A cysteine set among aspartates and glutamates marks the binding site on this target, a MafI family immunity protein from Streptomycetaceae. The binder is a helical minibinder of 63 residues. All structures and binding outcomes here are computed, and none is measured.

Target sequence: MTVDRGAVQASWNRTRNHLDAARAHLTGLANIDLSATLEFLEHNELELAFDCLVDLGHDLDLPLAFWQHLDRAAREMGLYSDALHTPHLTAADLCRRHLAAASEQERPPLTR

Starting binder sequence: SVRERIREVQERYRETGDEEEAFERLKEVAGDKIPTFLLRRIFDRYKDDPERLVHFLALAAAR

The two are predicted to dock like this:
Amino acid sequence: MTVDRGAVQASWNRTRNHLDAARAHLTGLANIDLSATLEFLEHNELELAFDCLVDLGHDLDLPLAFWQHLDRAAREMGLYSDALHTPHLTAADLCRRHLAAASEQERPPLTR
Amino acid sequence: SVRERIREVQERYRETGDEEEAFERLKEVAGDKIPTFLLRRIFDRYKDDPERLVHFLALAAAR
């Protein structure tokens, strides 16, 4: 079965849109340099752009939406593969951790 | 310079074919500025393209 070029391109477009949406949360923040992220996006290195965004955002107090967009990008790129575990944390591992933490912060409190 | 050190690592890698030695040398050069997951992905992507390897590692180290 031949791979549908239109489906592949649509997946890349959705991935880029998610990465752009995540990047928008960092735009204008002091001491954040987006040069590497932007250059990777220009070269269609979507996985590297994802890695940069995770690294830039992991020390910041970013909203759930930032991590949701990165999570969707990771899913489109297949970064949550069941392949052999690496000896160190990946950007996708960090993304899942931050998504889970951000999701817990937005749950309604159990008390009144 | 950082660029010259990266180029030297790549040249040795081209001669030896030892990917893990090359990666460990890159960690010595830039590991305090680039997280390991990013360094690994850049190396895996560009280990056979010396100009882009140097460029993207230097770019990542400067961010």
């Amino acid at each position: 079965m031949t791979v549908d070029r239109g489906a592949v391109q649509a997946s890349w477009n959705r991935t880029r849109n998610h990465l752009d949406a995540a990047r928008a949360h960092l735009t204008g923040l002091a001491n954040i340099d987006l040069s590497a992220t932007l250059e990777f996006l220009e070269h269609n290195e979507l996985e590297l752009a994802f890695d940069c965004l995770v690294d830039l955002g992991h020390d910041l107090d970013l909203p759930l939406a930032f991590w949701q967009h990165l999570d969707r990008a990771a899913r489109e790129m297949g970064l949550y593969s069941d392949a052999l575990h690496t000896p160190h944390l990946t950007a996708a591992d960090l993304c899942r951790r931050h998504l889970a933490a951000a999701s817990e912060q937005e749950r309604p409190p159990l008390t009144r | 310079s950082v660029r010259e050190r990266i180029r030297e690592v790549q040249e040795r890698y081209r001669e030896t074919g030892d990917e893990e030695e090359a990666f460990e040398r890159l960690k010595e050069v830039a590991g305090d500025k680039i997280p390991t997951f990013l360094l690994r992905r850049i190396f895996d992507r560009y280990k056979d393209d010396p100009e882009r390897l140097v460029h993207f590692l230097a770019l990542a180290a400067a961010r």

Each round makes one replacement in the parent, the best binder so far. A replacement is carried forward only where stated.

Round 1. Is the interaction with the target likely to be reinforced by p.Arg45Glu?

Prediction: No, likely badly undermined. Arg45, in binder helix 3, forms a salt bridge with target Glu45, whereas the variant cannot be placed reliably on the target. Reversing the charge probably turns attraction into repulsion.

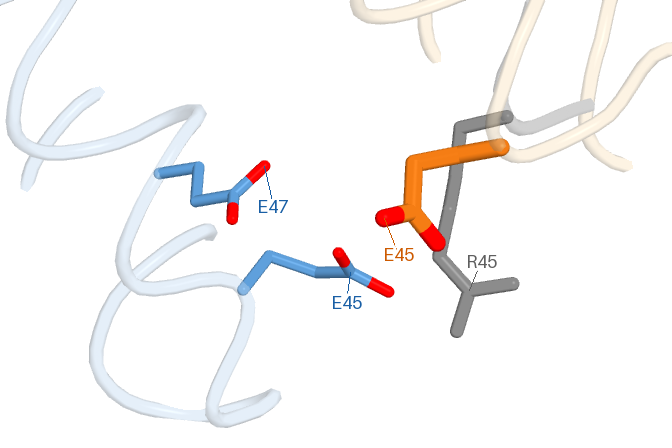
The p.Arg45Glu replacement near target Glu45 and Glu47, with the old side chain gray, the new one orange and target residues blue. Here and below, any dashes link polar atoms that lie close in one sampled model; a bond that most other predictions lack is treated as absent in the text.

Round 2. Is p.Phe37Pro likely to make the binder stickier toward the target?

Prediction: No, likely far less sticky. Phe37, in binder helix 3, rests against target Asp51, Asp55, Thr90, Ala91 and Leu94. With proline, no convincing complex emerges. Its small ring probably cannot cover this patch, and it may also distort the backbone.

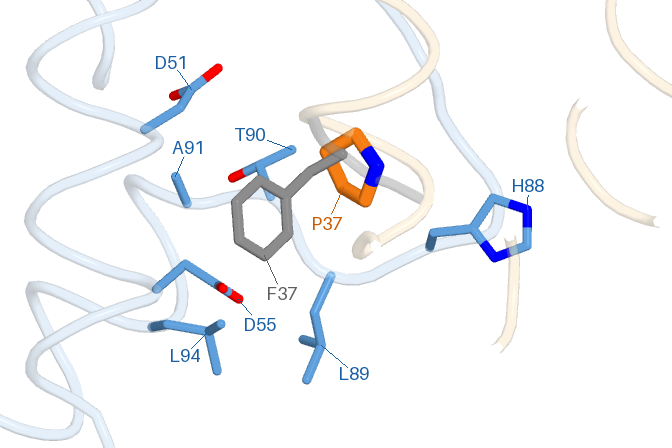
The p.Phe37Pro replacement among target Asp51, Asp55, Thr90, Ala91 and Leu94.

Round 3. Is binding to the target preserved in the p.Leu38Arg variant?

Prediction: No, it is expected to fall sharply. Leu38, in binder helix 3, lies against target Cys52, and the variant has no dependable bound arrangement. Despite the acids nearby, this spot seems too enclosed for a long, charged side chain.

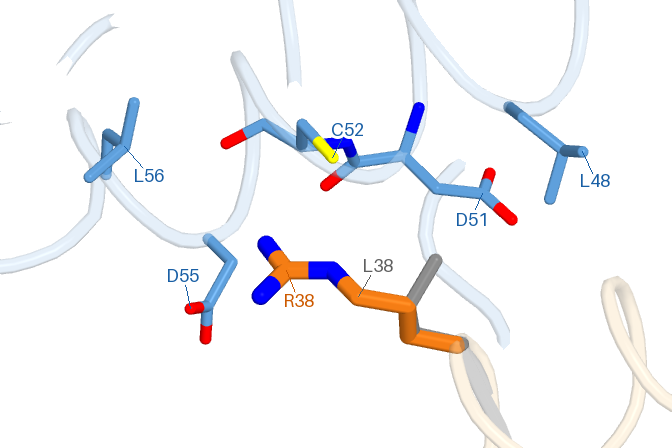
The p.Leu38Arg variant overlaid on the parent's pose, near target Asp51, Cys52 and Asp55.

Round 4. Is complex formation with the target favoured or disfavoured by p.Thr36Leu?

Prediction: Neither; modelled formation is essentially unaffected. At this position in binder helix 3, threonine and leucine both touch target His88, so the extra hydrophobic bulk finds no new partner. The parent keeps threonine.

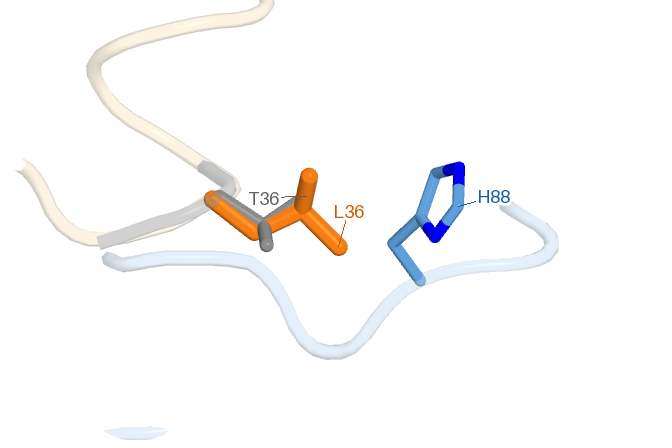
The p.Thr36Leu replacement beside target His88.

Round 5. Does p.Phe56Trp make this binder a better binder?

Prediction: Yes, it is expected to, and the variant becomes the parent. In binder helix 4, tryptophan meets target Glu39, Phe40 and His43, just as phenylalanine does. The larger ring may cover the same surface more fully.

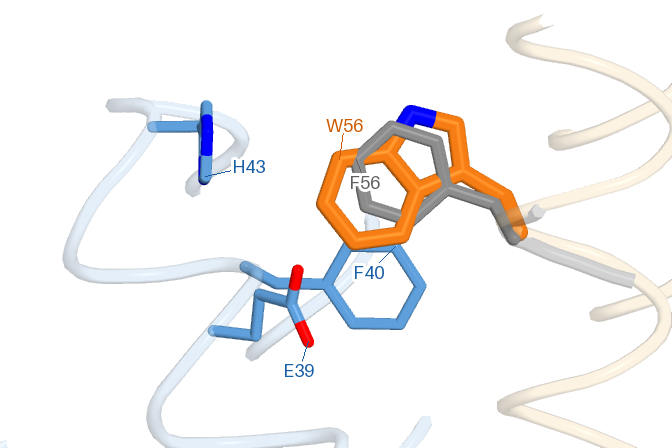
The p.Phe56Trp replacement with target Glu39, Phe40 and His43.

Round 6. Is the p.Arg41Phe variant predicted to strengthen or weaken binding to the target?

Prediction: It is predicted to weaken it greatly. Arg41, in binder helix 3, lies along target Leu48 and forms salt bridges with target Glu47 and Asp51. Phenylalanine cannot pair with either acid, which may be why its complex is left uncertain.

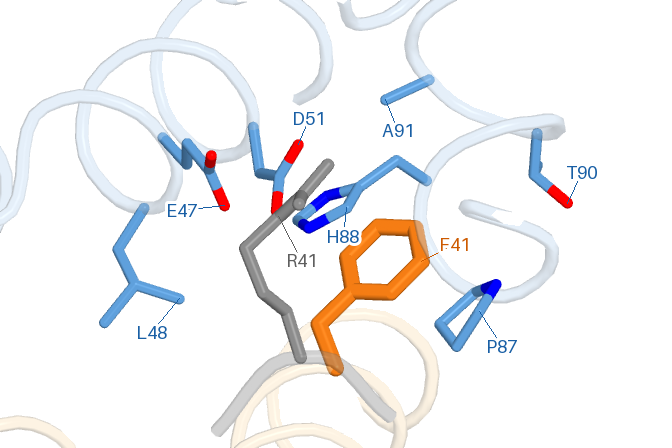
The p.Arg41Phe replacement near target Glu47, Leu48 and Asp51.

Round 7. Is the interaction likely to be reinforced by p.Phe37Pro, now that the parent carries Trp56?

Prediction: No, likely severely undermined. Removing the ring that spans target Asp51, Asp55, Thr90, Ala91 and Leu94 again leaves no trustworthy complex. The tryptophan in binder helix 4 apparently cannot compensate.

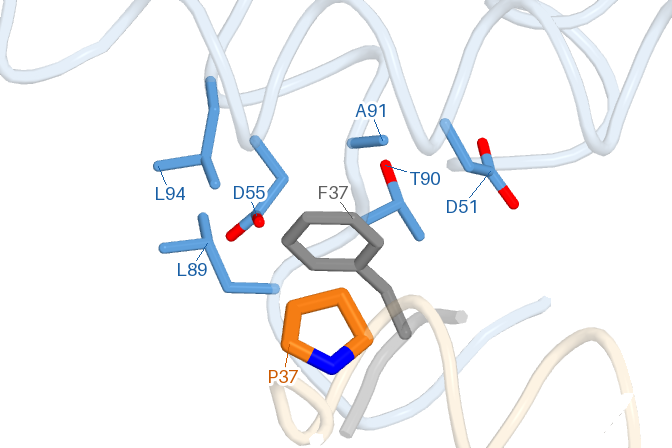
The p.Phe37Pro replacement with target Asp51, Asp55, Thr90, Ala91 and Leu94.

Round 8. Is p.Ile42Glu likely to make the binder stickier toward the target?

Prediction: No, likely much less sticky. Ile42, in binder helix 3, makes a hydrophobic contact with target Leu48, while the variant finds no clear placement. Partly burying a carboxylate against an already acidic surface is probably costly.

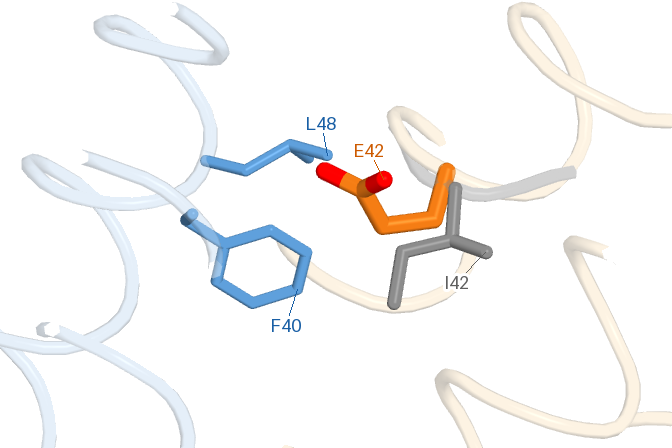
The p.Ile42Glu variant overlaid on the parent's pose, beside target Phe40 and Leu48.

Round 9. Is binding to the target preserved in the p.Arg41Met variant?

Prediction: No, computed binding is greatly reduced, and the binder's position becomes uncertain. Methionine resembles the flexible stem of arginine but carries no charge, so losing the salt bridges to target Glu47 and Asp51 is a plausible cause.

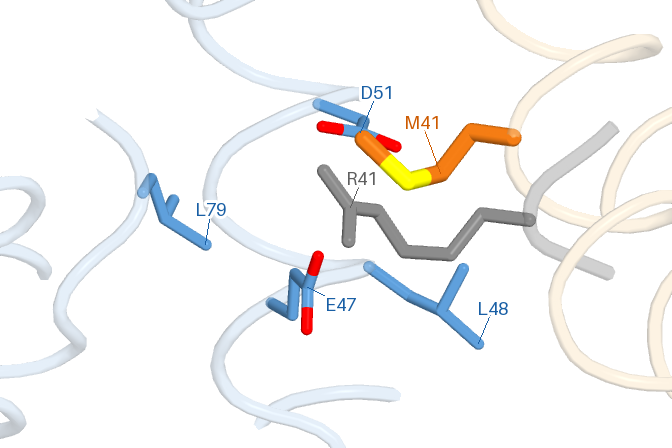
The p.Arg41Met replacement near target Glu47, Leu48 and Asp51.

Round 10. Is complex formation favoured or disfavoured by p.Arg45Tyr?

Prediction: Neither; modelled formation stays about the same. In this parent, binder Arg45 pairs with target Glu45 and Glu47. Tyrosine instead hydrogen bonds to target Glu47 and leans on target Leu48. The trade appears even, suggesting that positive charge is optional here. Arginine stays.

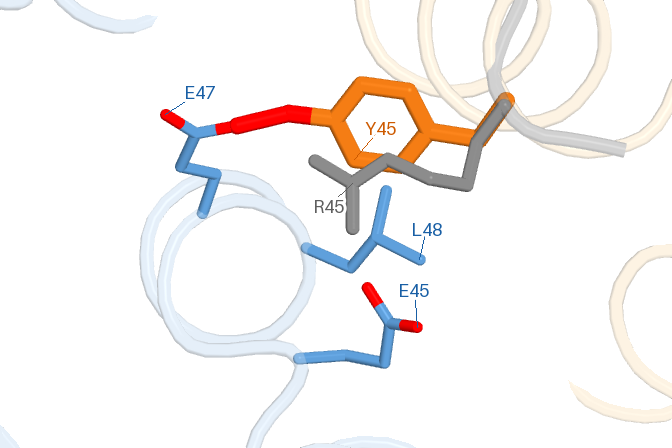
The p.Arg45Tyr replacement with target Glu45, Glu47 and Leu48.

Round 11. Does p.Trp56Val make this binder a better binder?

Prediction: No, it is modelled as a worse one. Of tryptophan's target partners, Glu39, Phe40 and His43, valine reaches only Phe40, and binder Ile42 also loses target Leu48. A small branched side chain seems unable to span this surface.

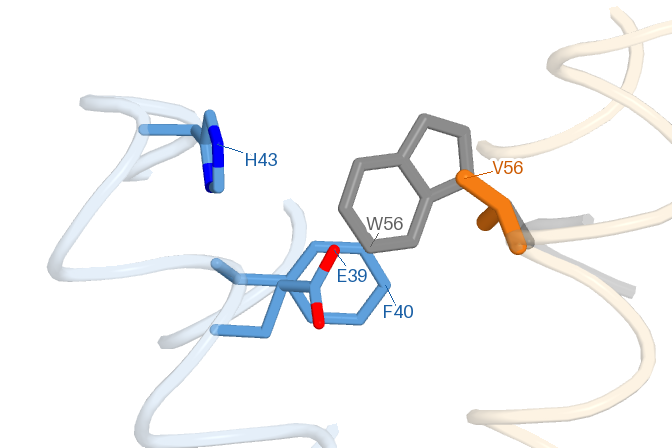
The p.Trp56Val replacement beside target Glu39, Phe40 and His43.

Round 12. Is the p.Pro35Leu variant predicted to strengthen or weaken binding?

Prediction: It is predicted to strengthen it, and becomes the parent. Pro35, in the binder loop before helix 3, touches target Asp55. Leucine keeps that contact, reaches target His58 and adds a backbone hydrogen bond to Asp55, plausibly through the amide hydrogen that proline lacks. Nearby, binder Phe37 gains target Val54, binder Leu38 gains target Asp55, and binder Ile42 shifts from target Leu48 to Phe40.

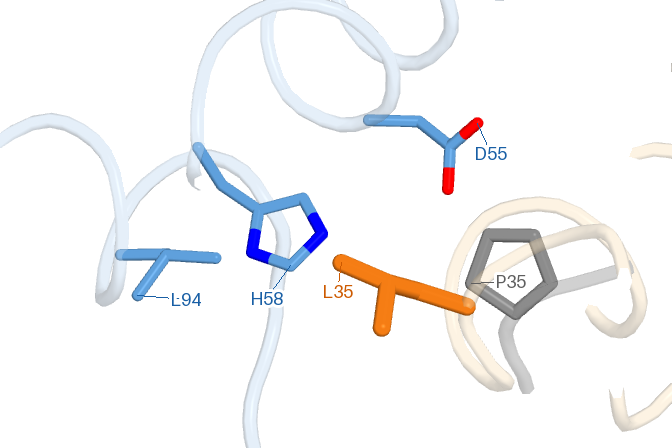
The p.Pro35Leu replacement with target Asp55, His58 and Leu94.

Round 13. Is the interaction likely to be reinforced by p.Arg45Glu in this new parent?

Prediction: No, likely heavily undermined. The salt bridge to target Glu45 gives way to two negative charges close together. Since neutral tyrosine is tolerated, repulsion is a likelier cause than the missing bridge alone.

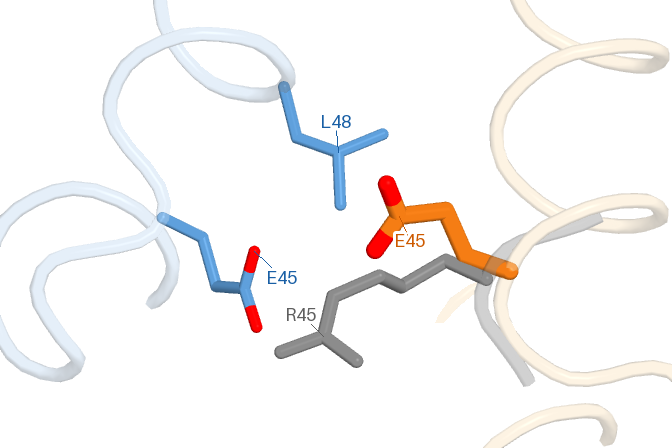
The p.Arg45Glu replacement beside target Glu45 and Leu48.

Round 14. Is p.Arg41Asn likely to make the binder stickier toward the target?

Prediction: No, likely less sticky. A hydrogen bond to target Asp51 replaces the salt bridges to Glu47 and Asp51, and binder Tyr46 loses its contact with target Leu48. The short, neutral amide appears to be only a partial substitute.

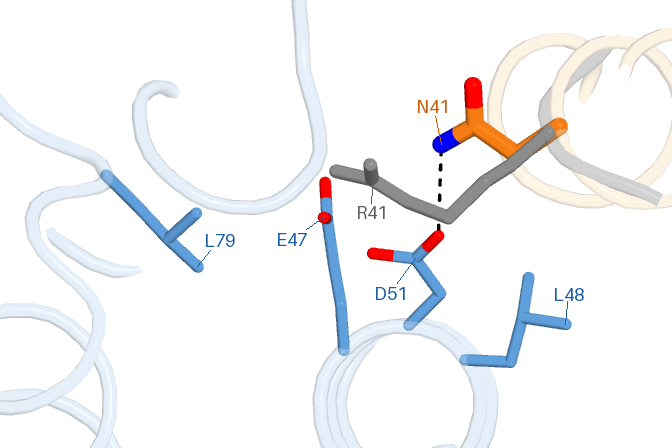
The p.Arg41Asn replacement near target Glu47, Leu48 and Asp51.

Round 15. Is binding to the target preserved in the p.Arg41Lys variant?

Prediction: No, it is expected to drop steeply. Lysine still touches target Leu48 and pairs with target Glu47 and Asp51, so the contacts do not explain the result. Arginine's flat guanidinium group may offer a hydrogen-bonding geometry that charge alone cannot supply.

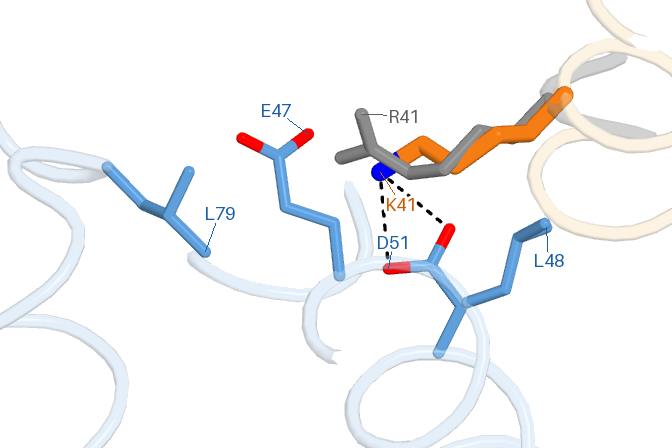
The p.Arg41Lys replacement with target Glu47, Leu48 and Asp51.

Round 16. Is complex formation favoured or disfavoured by p.Arg41Ile?

Prediction: Strongly disfavoured, as modelled. Isoleucine retains only target Leu48, leaving both acids without their partner. Binder Phe37, Ile42 and Tyr46 also lose their respective contacts with target Asp55, Phe40 and Glu45. A new salt bridge from binder Arg63 to target Asp59 apparently cannot offset this.

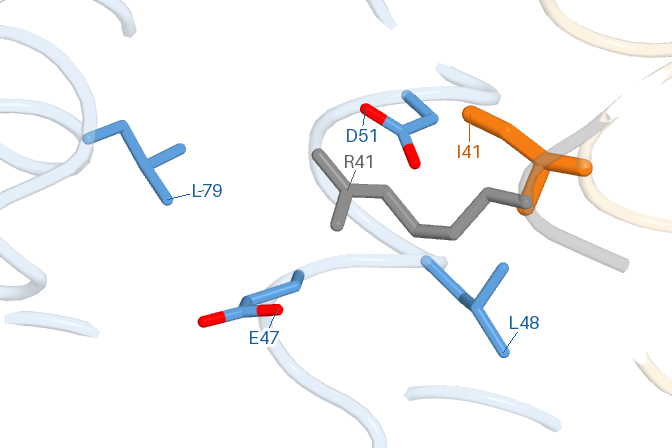
The p.Arg41Ile replacement beside target Glu47, Leu48 and Asp51.

Round 17. Does p.Ala62Leu make this binder a better binder?

Prediction: No, a worse one is expected. Ala62, in binder helix 4, only grazes target Asp33, and leucine makes no lasting contact. The contacts explain little, though the added hydrophobic surface may simply be left exposed.

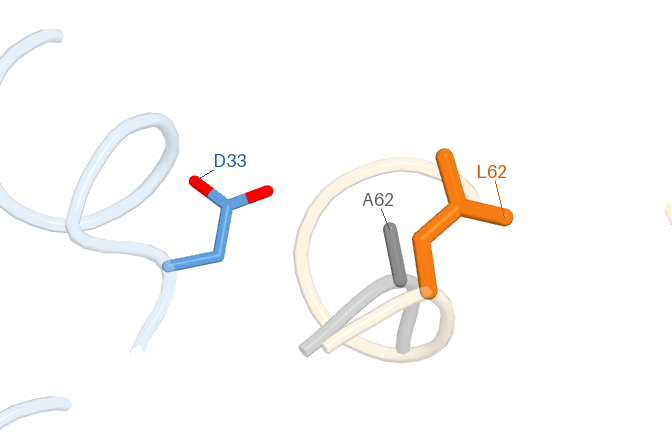
The p.Ala62Leu replacement near target Asp33.

Round 18. Is the p.Ala60Val variant predicted to strengthen or weaken binding?

Prediction: It is predicted to weaken it greatly. Ala60, in binder helix 4, brushes target Ala36, and valine also skims target Phe40 and Cys52. Binder Arg63 gains target Asp33, but binder Ile42 loses target Phe40. The branched side chain may disturb a close fit between helices.

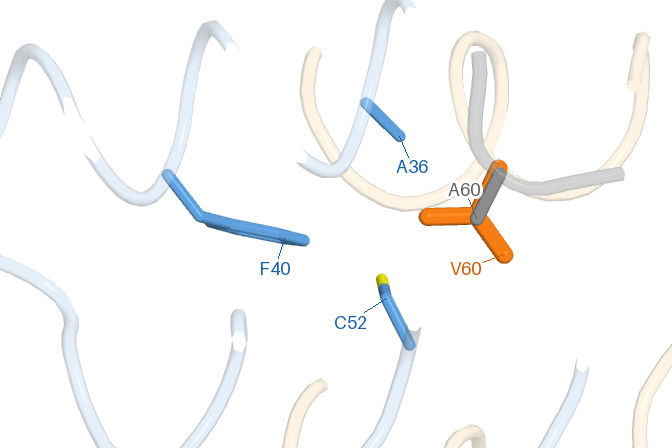
The p.Ala60Val replacement among target Ala36, Phe40 and Cys52.

Round 19. Is the interaction with the target likely to be reinforced by p.Arg63Lys?

Prediction: Yes, likely reinforced, and the replacement is kept. At the binder's C terminus, both residues form a salt bridge with target Asp55 and touch target Leu56. Lysine gives up packing against Asp55 and a hydrogen bond to its backbone, but gains a backbone-to-backbone hydrogen bond with target Asp33. The slimmer side chain may let the chain end settle better.

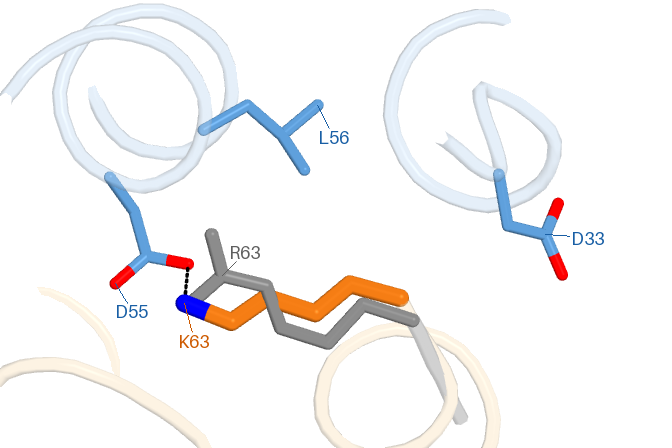
The p.Arg63Lys replacement with target Asp33, Asp55 and Leu56.

The best design combines p.Pro35Leu, p.Phe56Trp and p.Arg63Lys, and is predicted to bind far better than the starting binder.

Final binder sequence: SVRERIREVQERYRETGDEEEAFERLKEVAGDKILTFLLRRIFDRYKDDPERLVHWLALAAAK

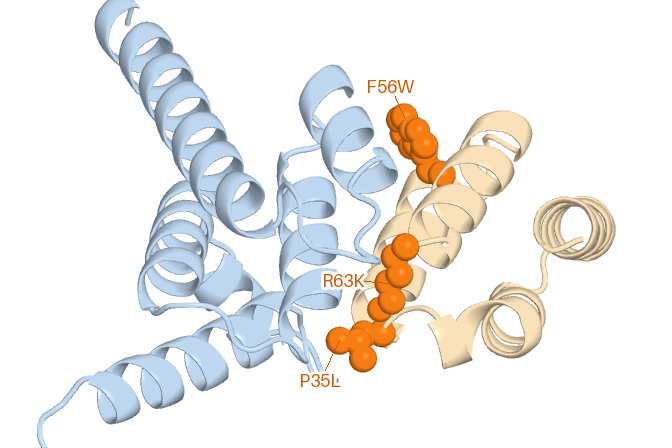
The final complex, with the target pale blue, the binder pale orange and the changed side chains as orange spheres.

Against this target, the predictions favour hydrophobic contacts bordered by partners for its acids. In binder helix 3, they favour the ring of Phe37 over target Thr90, Ala91 and Leu94, with nonpolar Leu38 and Ile42 against target Cys52 and Phe40. Binder position 41 calls for arginine to engage target Glu47 and Asp51, while position 45 accepts arginine or tyrosine. Elsewhere in the binder, they favour leucine at 35 beside target Asp55 and His58, a large aromatic at 56 over target Phe40 and His43, and lysine at 63 near target Asp33 and Asp55. They argue against glutamate at binder positions 42 and 45, arginine at 38, proline at 37, a small side chain at 56, even lysine at 41, and added bulk at Ala60 or Ala62.